# Editing a minibinder against an SRPBCC family protein

The target was an SRPBCC family protein from Adhaeribacter.

Target sequence: MKNHDVFDLTATIEIAKNPEIVFKYLADYTNDCKWRQEINRVEINIGTVAPGSLIIEDSFLSRRVPHYISKLQCQEFWENHRIVSETIQENLFWAKNTRVVEPLPNKAIKVTYQLQFDQSIVKHGLGFQLPKILVKFYTLVTMKKYLRVLRKNLEI

Starting binder sequence: MSEAERARKLAERLKRIWPKVLEYVERFERGETLSDEEYRELGLVALGFIQVMQNPELSLEEKREALYDMFGATEEDREVVERLVEEALEEQ

Predicted complex (target, then binder):
Amino acid sequence: MKNHDVFDLTATIEIAKNPEIVFKYLADYTNDCKWRQEINRVEINIGTVAPGSLIIEDSFLSRRVPHYISKLQCQEFWENHRIVSETIQENLFWAKNTRVVEPLPNKAIKVTYQLQFDQSIVKHGLGFQLPKILVKFYTLVTMKKYLRVLRKNLEI
Amino acid sequence: MSEAERARKLAERLKRIWPKVLEYVERFERGETLSDEEYRELGLVALGFIQVMQNPELSLEEKREALYDMFGATEEDREVVERLVEEALEEQ
């Protein structure tokens, strides 16, 4: 049984906005299509996300896999601070999404966005194994781009 | 901008940054933090790699040669390109 490679990548951004407003936006996963460009749509089985909530994500992985359905369960929810969602056992590939909001001294806030995922998602989307170092760089660039759109949507 | 025009501009950018790819990879593997621009340049390398590897009209050998051409790799940079290509092919 091979030891599967798991990627663990983090990006941060500062947003000049009230932390409660930023957190509320991030906690409503149906907003994800407005800042994560690969998201086709998100459905939540219970109104507001809370521990145990099921999040069903339809994402565009690639032209080969334009609809990847990922089922996550909210594992941690700390109001105005932290949300952690992780794929359920039945999901095809493992992934974990962590969102942290932290206030800064100058009334700005820092958003930390962490993605953890099985390498197999990449091969599934691409149809070949992208070298690990390239996965890391491509994903980091993409995550930084998402956060810049998030900031644009939230400031003003 | 057409798809072909975008591809040409990407290839031109990749040829400019390719000589630095080995250094960036080595620094990153040592745990060094790269700058935002250095991350962006390596992200472009990944995009170029994907563009070639997903081209259904290319044979494996044609993909190998396309990567050498797109990156502008010299004989001295060949080992880096070979490492990346062979890693992508190992699972088959």
């Amino acid at each position: 049984m091979k030891n599967h490679d798991v990627f663990d990548l983090t990006a941060t951004i500062e947003i000049a906005k009230n932390p409660e407003i930023v957190f509320k936006y991030l906690a409503d996963y149906t907003n994800d299509c407005k800042w994560r460009q690969e998201i086709n749509r998100v459905e939540i089985n219970i109104g507001t996300v809370a521990p145990g909530s099921l999040i069903i994500e339809d994402s565009f992985l690639s032209r080969r896999v334009p609809h990847y359905i990922s089922k996550l369960q909210c594992q941690e929810f700390w109001e105005n601070h932290r949300i952690v969602s992780e794929t359920i056992q039945e999901n095809l590939f493992w992934a974990k999404n962590t969102r942290v909001v932290e206030p800064l001294p100058n009334k700005a806030i820092k958003v930390t966005y962490q993605l953890q995922f099985d390498q197999s998602i990449v091969k599934h989307g691409l149809g070949f194994q992208l070298p690990k170092i390239l996965v890391k760089f491509y994903t980091l660039v993409t995550m930084k781009k998402y956060l810049r759109v998030l900031r644009k949507n939230l400031e003003i | 901008m057409s798809e072909a025009e975008r591809a040409r501009k990407l290839a031109e950018r990749l040829k400019r940054i390719w000589p630095k790819v080995l250094e960036y990879v080595e620094r990153f593997e040592r745990g060094e933090t790269l700058s935002d621009e250095e991350y962006r340049e390596l992200g472009l390398v990944a995009l170029g790699f994907i563009q070639v590897m997903q081209n259904p009209e290319l044979s494996l050998e044609e993909k190998r040669e396309a990567l050498y051409d797109m990156f502008g790799a010299t004989e001295e940079d060949r080992e880096v390109v070979e490492r990346l290509v062979e890693e992508a092919l190992e699972e088959q």

All structures and binding outcomes described here were computed, and none was measured.

## Trial 1: F28V

F28V, in the binder's first helix, was predicted to weaken binding. The phenylalanine ring had rested against target I133, K136 and F137. With valine, the binder could not be placed reliably, perhaps because this short, branched side chain could not span the patch. The starting design remained the reference, the best design so far and the basis for the next edit.

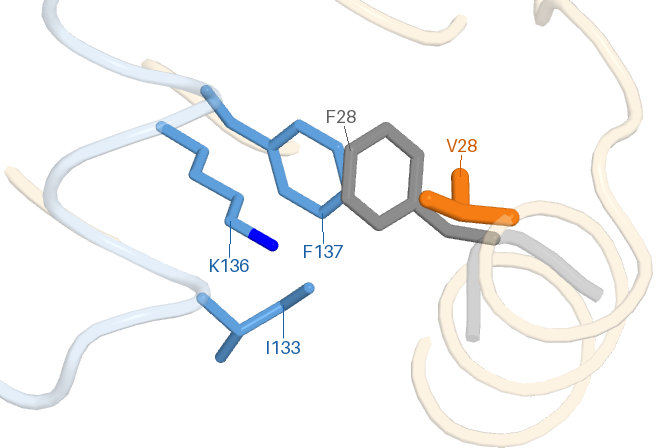
F28V near target I133, K136 and F137, with the old side chain gray, the new one orange and target residues blue. Each close-up shows one of several predicted models, with close polar atoms joined by dashes; the description keeps to bonds found in a majority of the models.

## Trial 2: L84Q

Predicted affinity fell sharply with L84Q in helix 4. Leucine had made a nonpolar contact with the ring of target P131, whereas the glutamine variant gave no dependable complex. A polar amide probably suited this hydrophobic spot poorly, and leucine was retained.

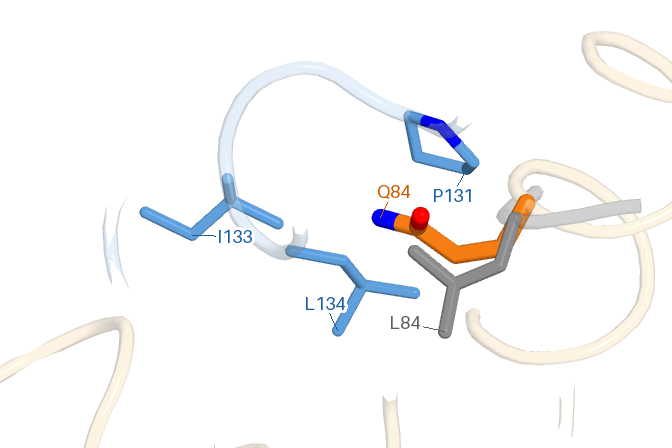
L84Q beside target P131, I133 and L134.

## Trial 3: E87I

E87I, also in helix 4, was predicted to be very damaging and was discarded. Glutamate had touched target P131 while forming both a salt bridge with K132 and a hydrogen bond to its backbone. The variant's binding geometry was uncertain, but isoleucine can make neither polar interaction, which likely explained the loss.

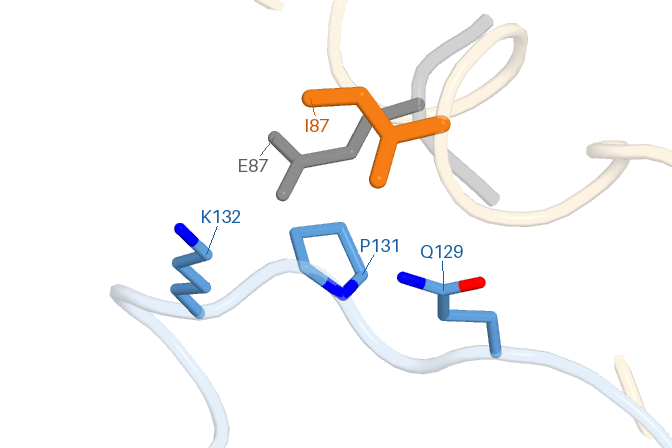
E87I with target Q129, P131 and K132.

## Trial 4: R40E

With R40E in helix 2, predicted affinity rose. Arginine had only grazed target V141, while glutamate formed a salt bridge with target R148. Reversing the charge apparently suited this basic stretch of the target helix, and the variant became the reference.

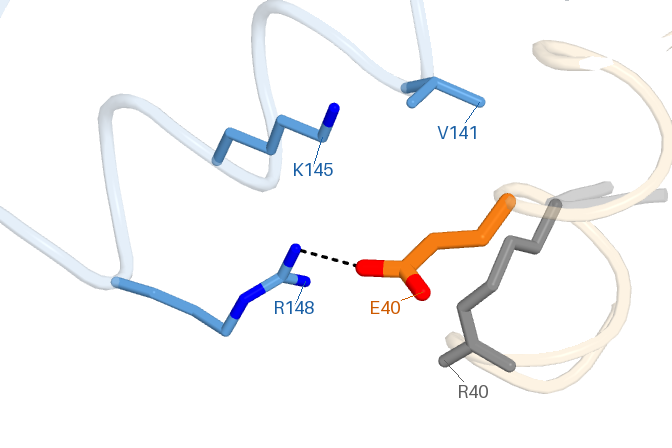
R40E near target V141, K145 and R148.

## Trial 5: A7I

A7I in helix 1 was predicted to strengthen binding and was carried forward. Neither alanine nor isoleucine made a lasting contact with the target, so the contacts did not explain the gain.

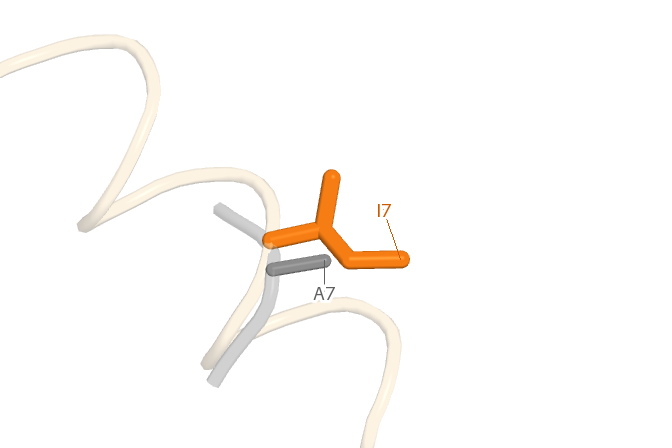
A7I, with no target residue close enough to draw.

## Trial 6: E3D and L22K

Two helix 1 edits, E3D and L22K, together gave stronger predicted binding, and both entered the reference. Neither position touched the target steadily before or after. Elsewhere, binder V25 lost contact with target I133, and binder Y39 with target F137 and L140. These changes offered no clear reason for the gain, and neither edit could be credited alone.

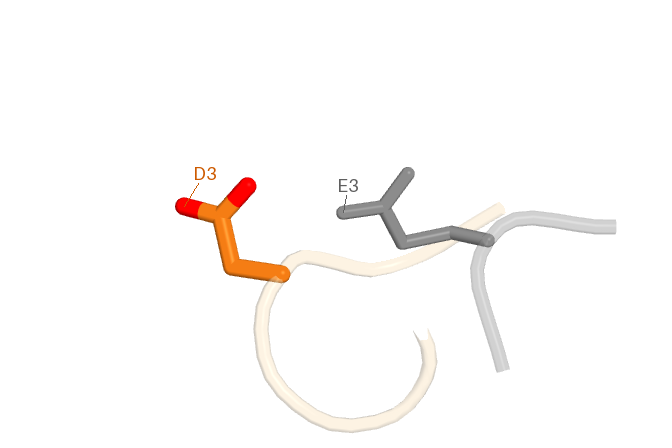
E3D, with the old binder laid onto the new pose and no target residue near enough to draw.

## Trial 7: Q54V

Q54V in helix 2 was predicted to be tolerated, with essentially no change in affinity. Valine kept the contact with target F128 but gave up glutamine's hydrogen bond to the backbone of target L126. That bond may have contributed little, or nonpolar packing may have compensated. The reference kept Q54.

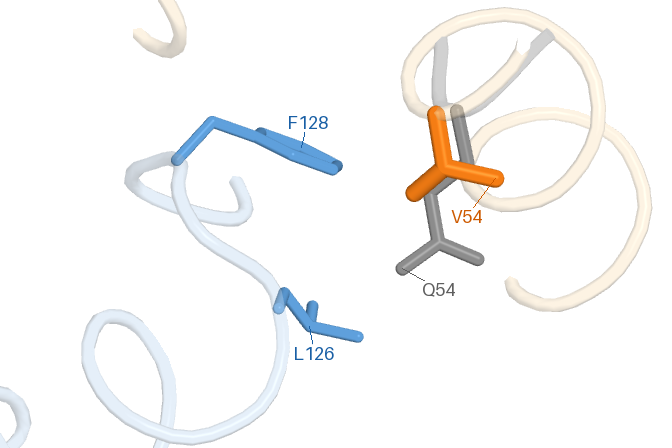
Q54V beside target L126 and F128.

## Trial 8: F28L

Predicted binding was much weaker with F28L, which was dropped. In the reference, phenylalanine lay against target I133, K136, F137 and L140, whereas leucine merely brushed F137. As with valine, hydrophobicity alone seemed insufficient without the reach and flat face of a ring.

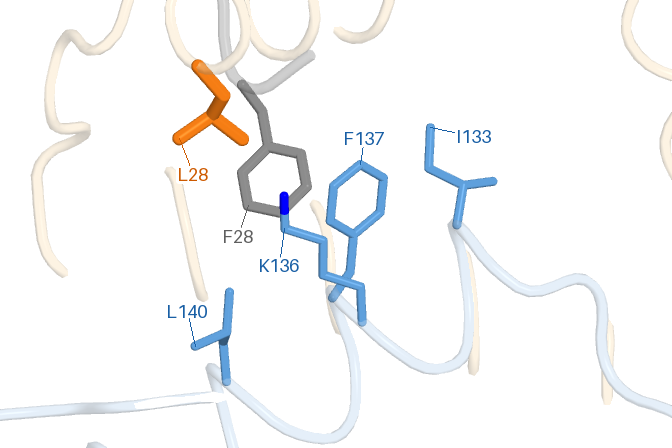
F28L with target I133, K136, F137 and L140.

## Trial 9: M53I

M53I in helix 2 lowered predicted affinity steeply and was not kept. Both side chains contacted target F128, so no lost partner accounted for the result. Isoleucine branches close to the backbone and may have fitted against the ring less comfortably than flexible methionine.

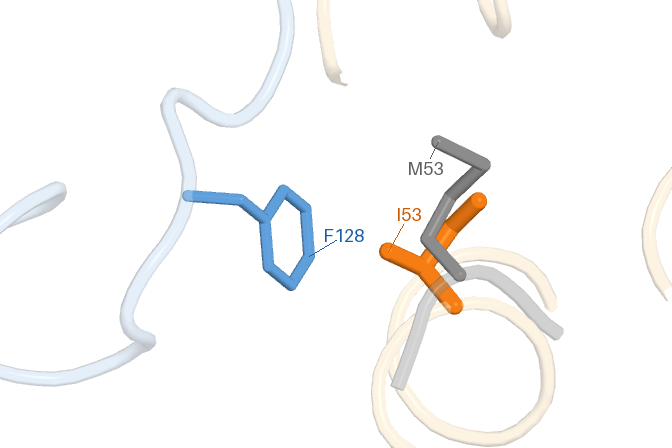
M53I next to target F128.

## Trial 10: E91Q

E91Q, in the binder's C-terminal loop, was predicted to weaken binding, so E91 stayed. Glutamate had no persistent target contact in the reference. Glutamine touched and hydrogen-bonded to target Q129 and added a backbone hydrogen bond with target K123. These extra contacts did not explain the decline, although losing a negative charge near a lysine may have mattered.

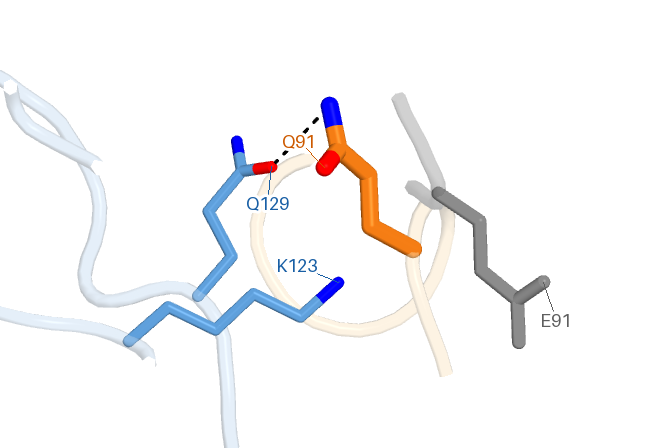
E91Q near target K123 and Q129.

## Trial 11: D3R and F28Y

Predicted affinity fell when D3R and F28Y were combined, and neither was kept. Unlike the aspartate, which had no steady partner, arginine put a positive charge near target R63. Tyrosine retained target K136, F137 and L140 but lost I133, while target F137 gained binder Y39 and lost binder V25. Charge repulsion, the added hydroxyl or both could have been responsible.

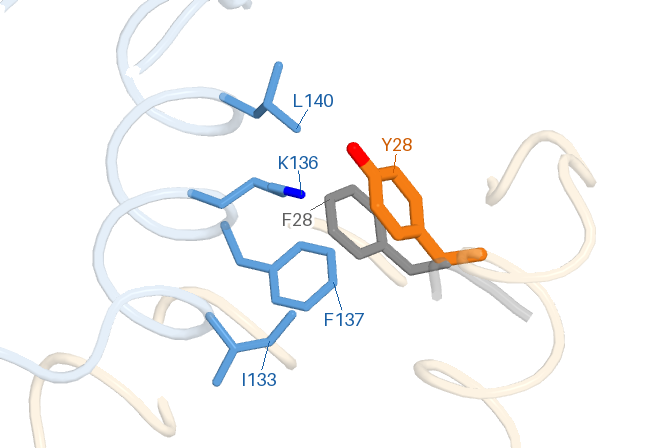
F28Y with target I133, K136, F137 and L140.

## Trial 12: A46G

A46G in helix 2 was predicted to be highly damaging and was rejected. Alanine had nestled against target L134 and Y138, but glycine scarcely reached L134. Binder F28 also lost target I133 and K136, and binder E40 its bridge to target R148, although binder V25 and Y39 regained target I133 and L140, respectively. Removing the methyl group plausibly left a gap and loosened the helix.

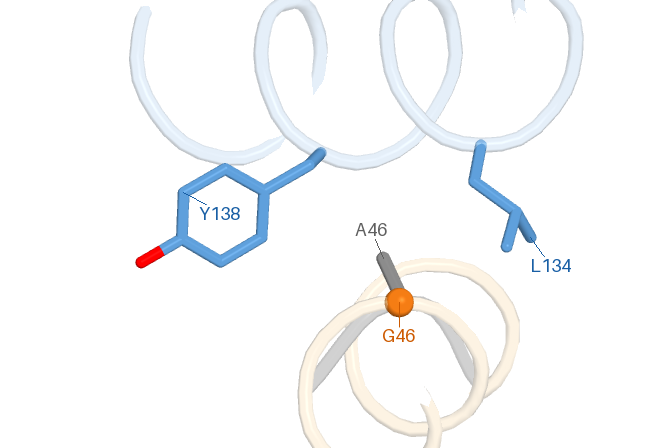
A46G beside target L134 and Y138.

## Trial 13: E40D

E40D left predicted affinity about the same, and the reference kept glutamate. The shorter aspartate still formed the salt bridge with target R148, although binder D36 lost its bridge to target K144. Together with R40E, this suggested that charge mattered more than length here.

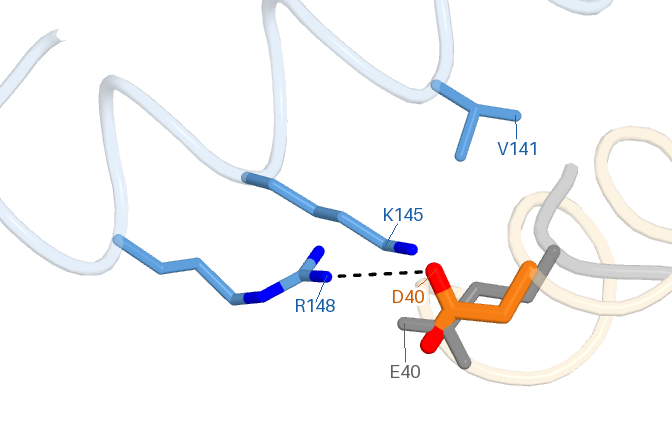
E40D near target V141, K145 and R148.

## Trial 14: A46Y

With A46Y, predicted binding was far weaker, so alanine stayed. No trustworthy arrangement of the complex emerged. The space against target L134 and Y138 probably accommodated a methyl group but not a phenol ring, making tyrosine too large where glycine had been too small.

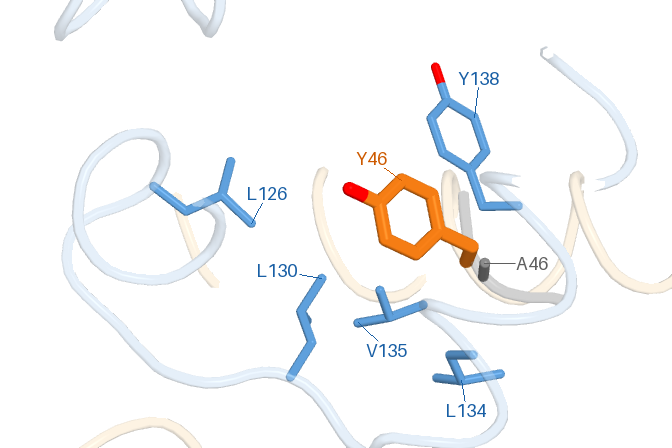
A46Y among target L126, L130, L134, V135 and Y138.

## Trial 15: E87R

E87R caused a large fall in predicted affinity and was set aside. Arginine lost glutamate's contacts with target P131 and K132 and only skimmed Q129. Binder A88 gained a hydrogen bond between its backbone and that of target Q129, while binder Q54 lost its bond to target L126. A positive side chain presumably could not replace a carboxylate facing a lysine.

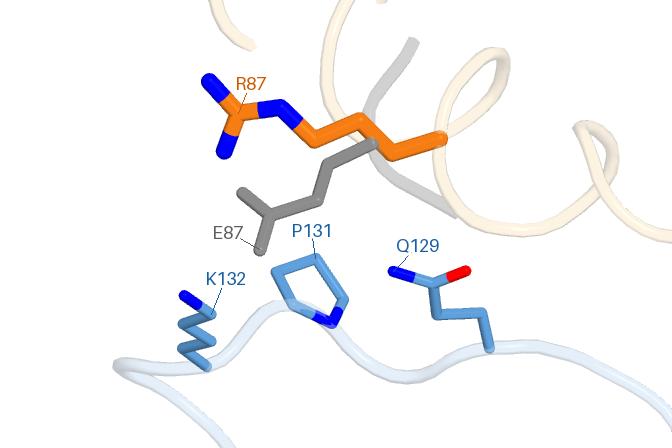
E87R with target Q129, P131 and K132.

## Trial 16: M53F

M53F was predicted to be advantageous and joined the reference. Like methionine, phenylalanine leaned on target F128, and binder E40 gained a further salt bridge, to target K145. Ring-to-ring packing may have improved the fit. Given the isoleucine result, shape appeared to matter beyond hydrophobicity.

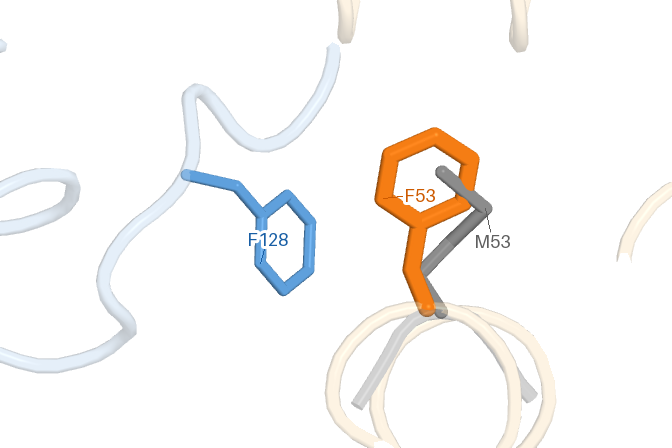
M53F next to target F128.

## Trial 17: E87V

E87V was predicted to weaken binding greatly and was not adopted. Valine still touched target P131 but lost the backbone hydrogen bond with Q129 and both polar links to K132. Farther away, binder D3, V25 and F28 lost their respective contacts with target R63, F137 and L140, while binder Y39 gained target F137. As with isoleucine and arginine, the missing carboxylate was the likely cause.

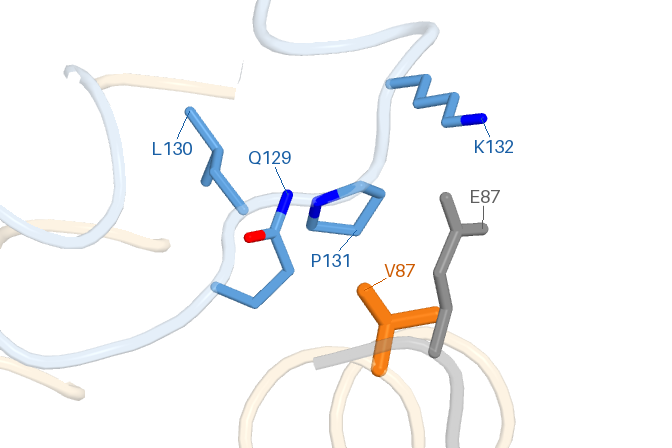
E87V with target Q129, L130, P131 and K132.

## The final design

The best design came from trial 16 and carried E3D, A7I, L22K, R40E and M53F. Its predicted binding was much stronger than that of the starting design, and its interface was modelled with confidence.

Final binder sequence: MSDAERIRKLAERLKRIWPKVKEYVERFERGETLSDEEYEELGLVALGFIQVFQNPELSLEEKREALYDMFGATEEDREVVERLVEEALEEQ

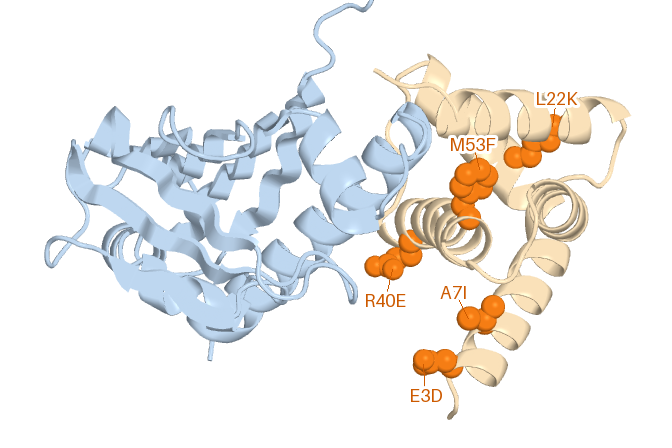
The whole final complex, with the target pale blue, the binder pale orange and side chains that differ from the start as orange spheres.

## What this target wants from a binder

The predictions favored a closely fitted hydrophobic center. They preferred phenylalanine at binder position 28, against target I133, K136, F137 and L140, and at 53, against target F128, with a small alanine at 46 against target L134 and Y138 and leucine at 84 against target P131. Binder L42, F49 and I50 also lined this surface but were never varied.

Around that center, the predictions favored acids facing the target's basic residues: glutamate at binder position 87 for target K132, and either glutamate or aspartate at 40 for target R148. In the final model, binder D36 also paired with target R148, and binder D3 with target R63. Position 54 accepted glutamine or valine.

The binder changes to avoid, by these predictions, were aliphatic replacements at 28, shrinking or greatly enlarging 46, isoleucine at 53, a polar amide at 84, and removing the acid at 87 or, less severely, at 91.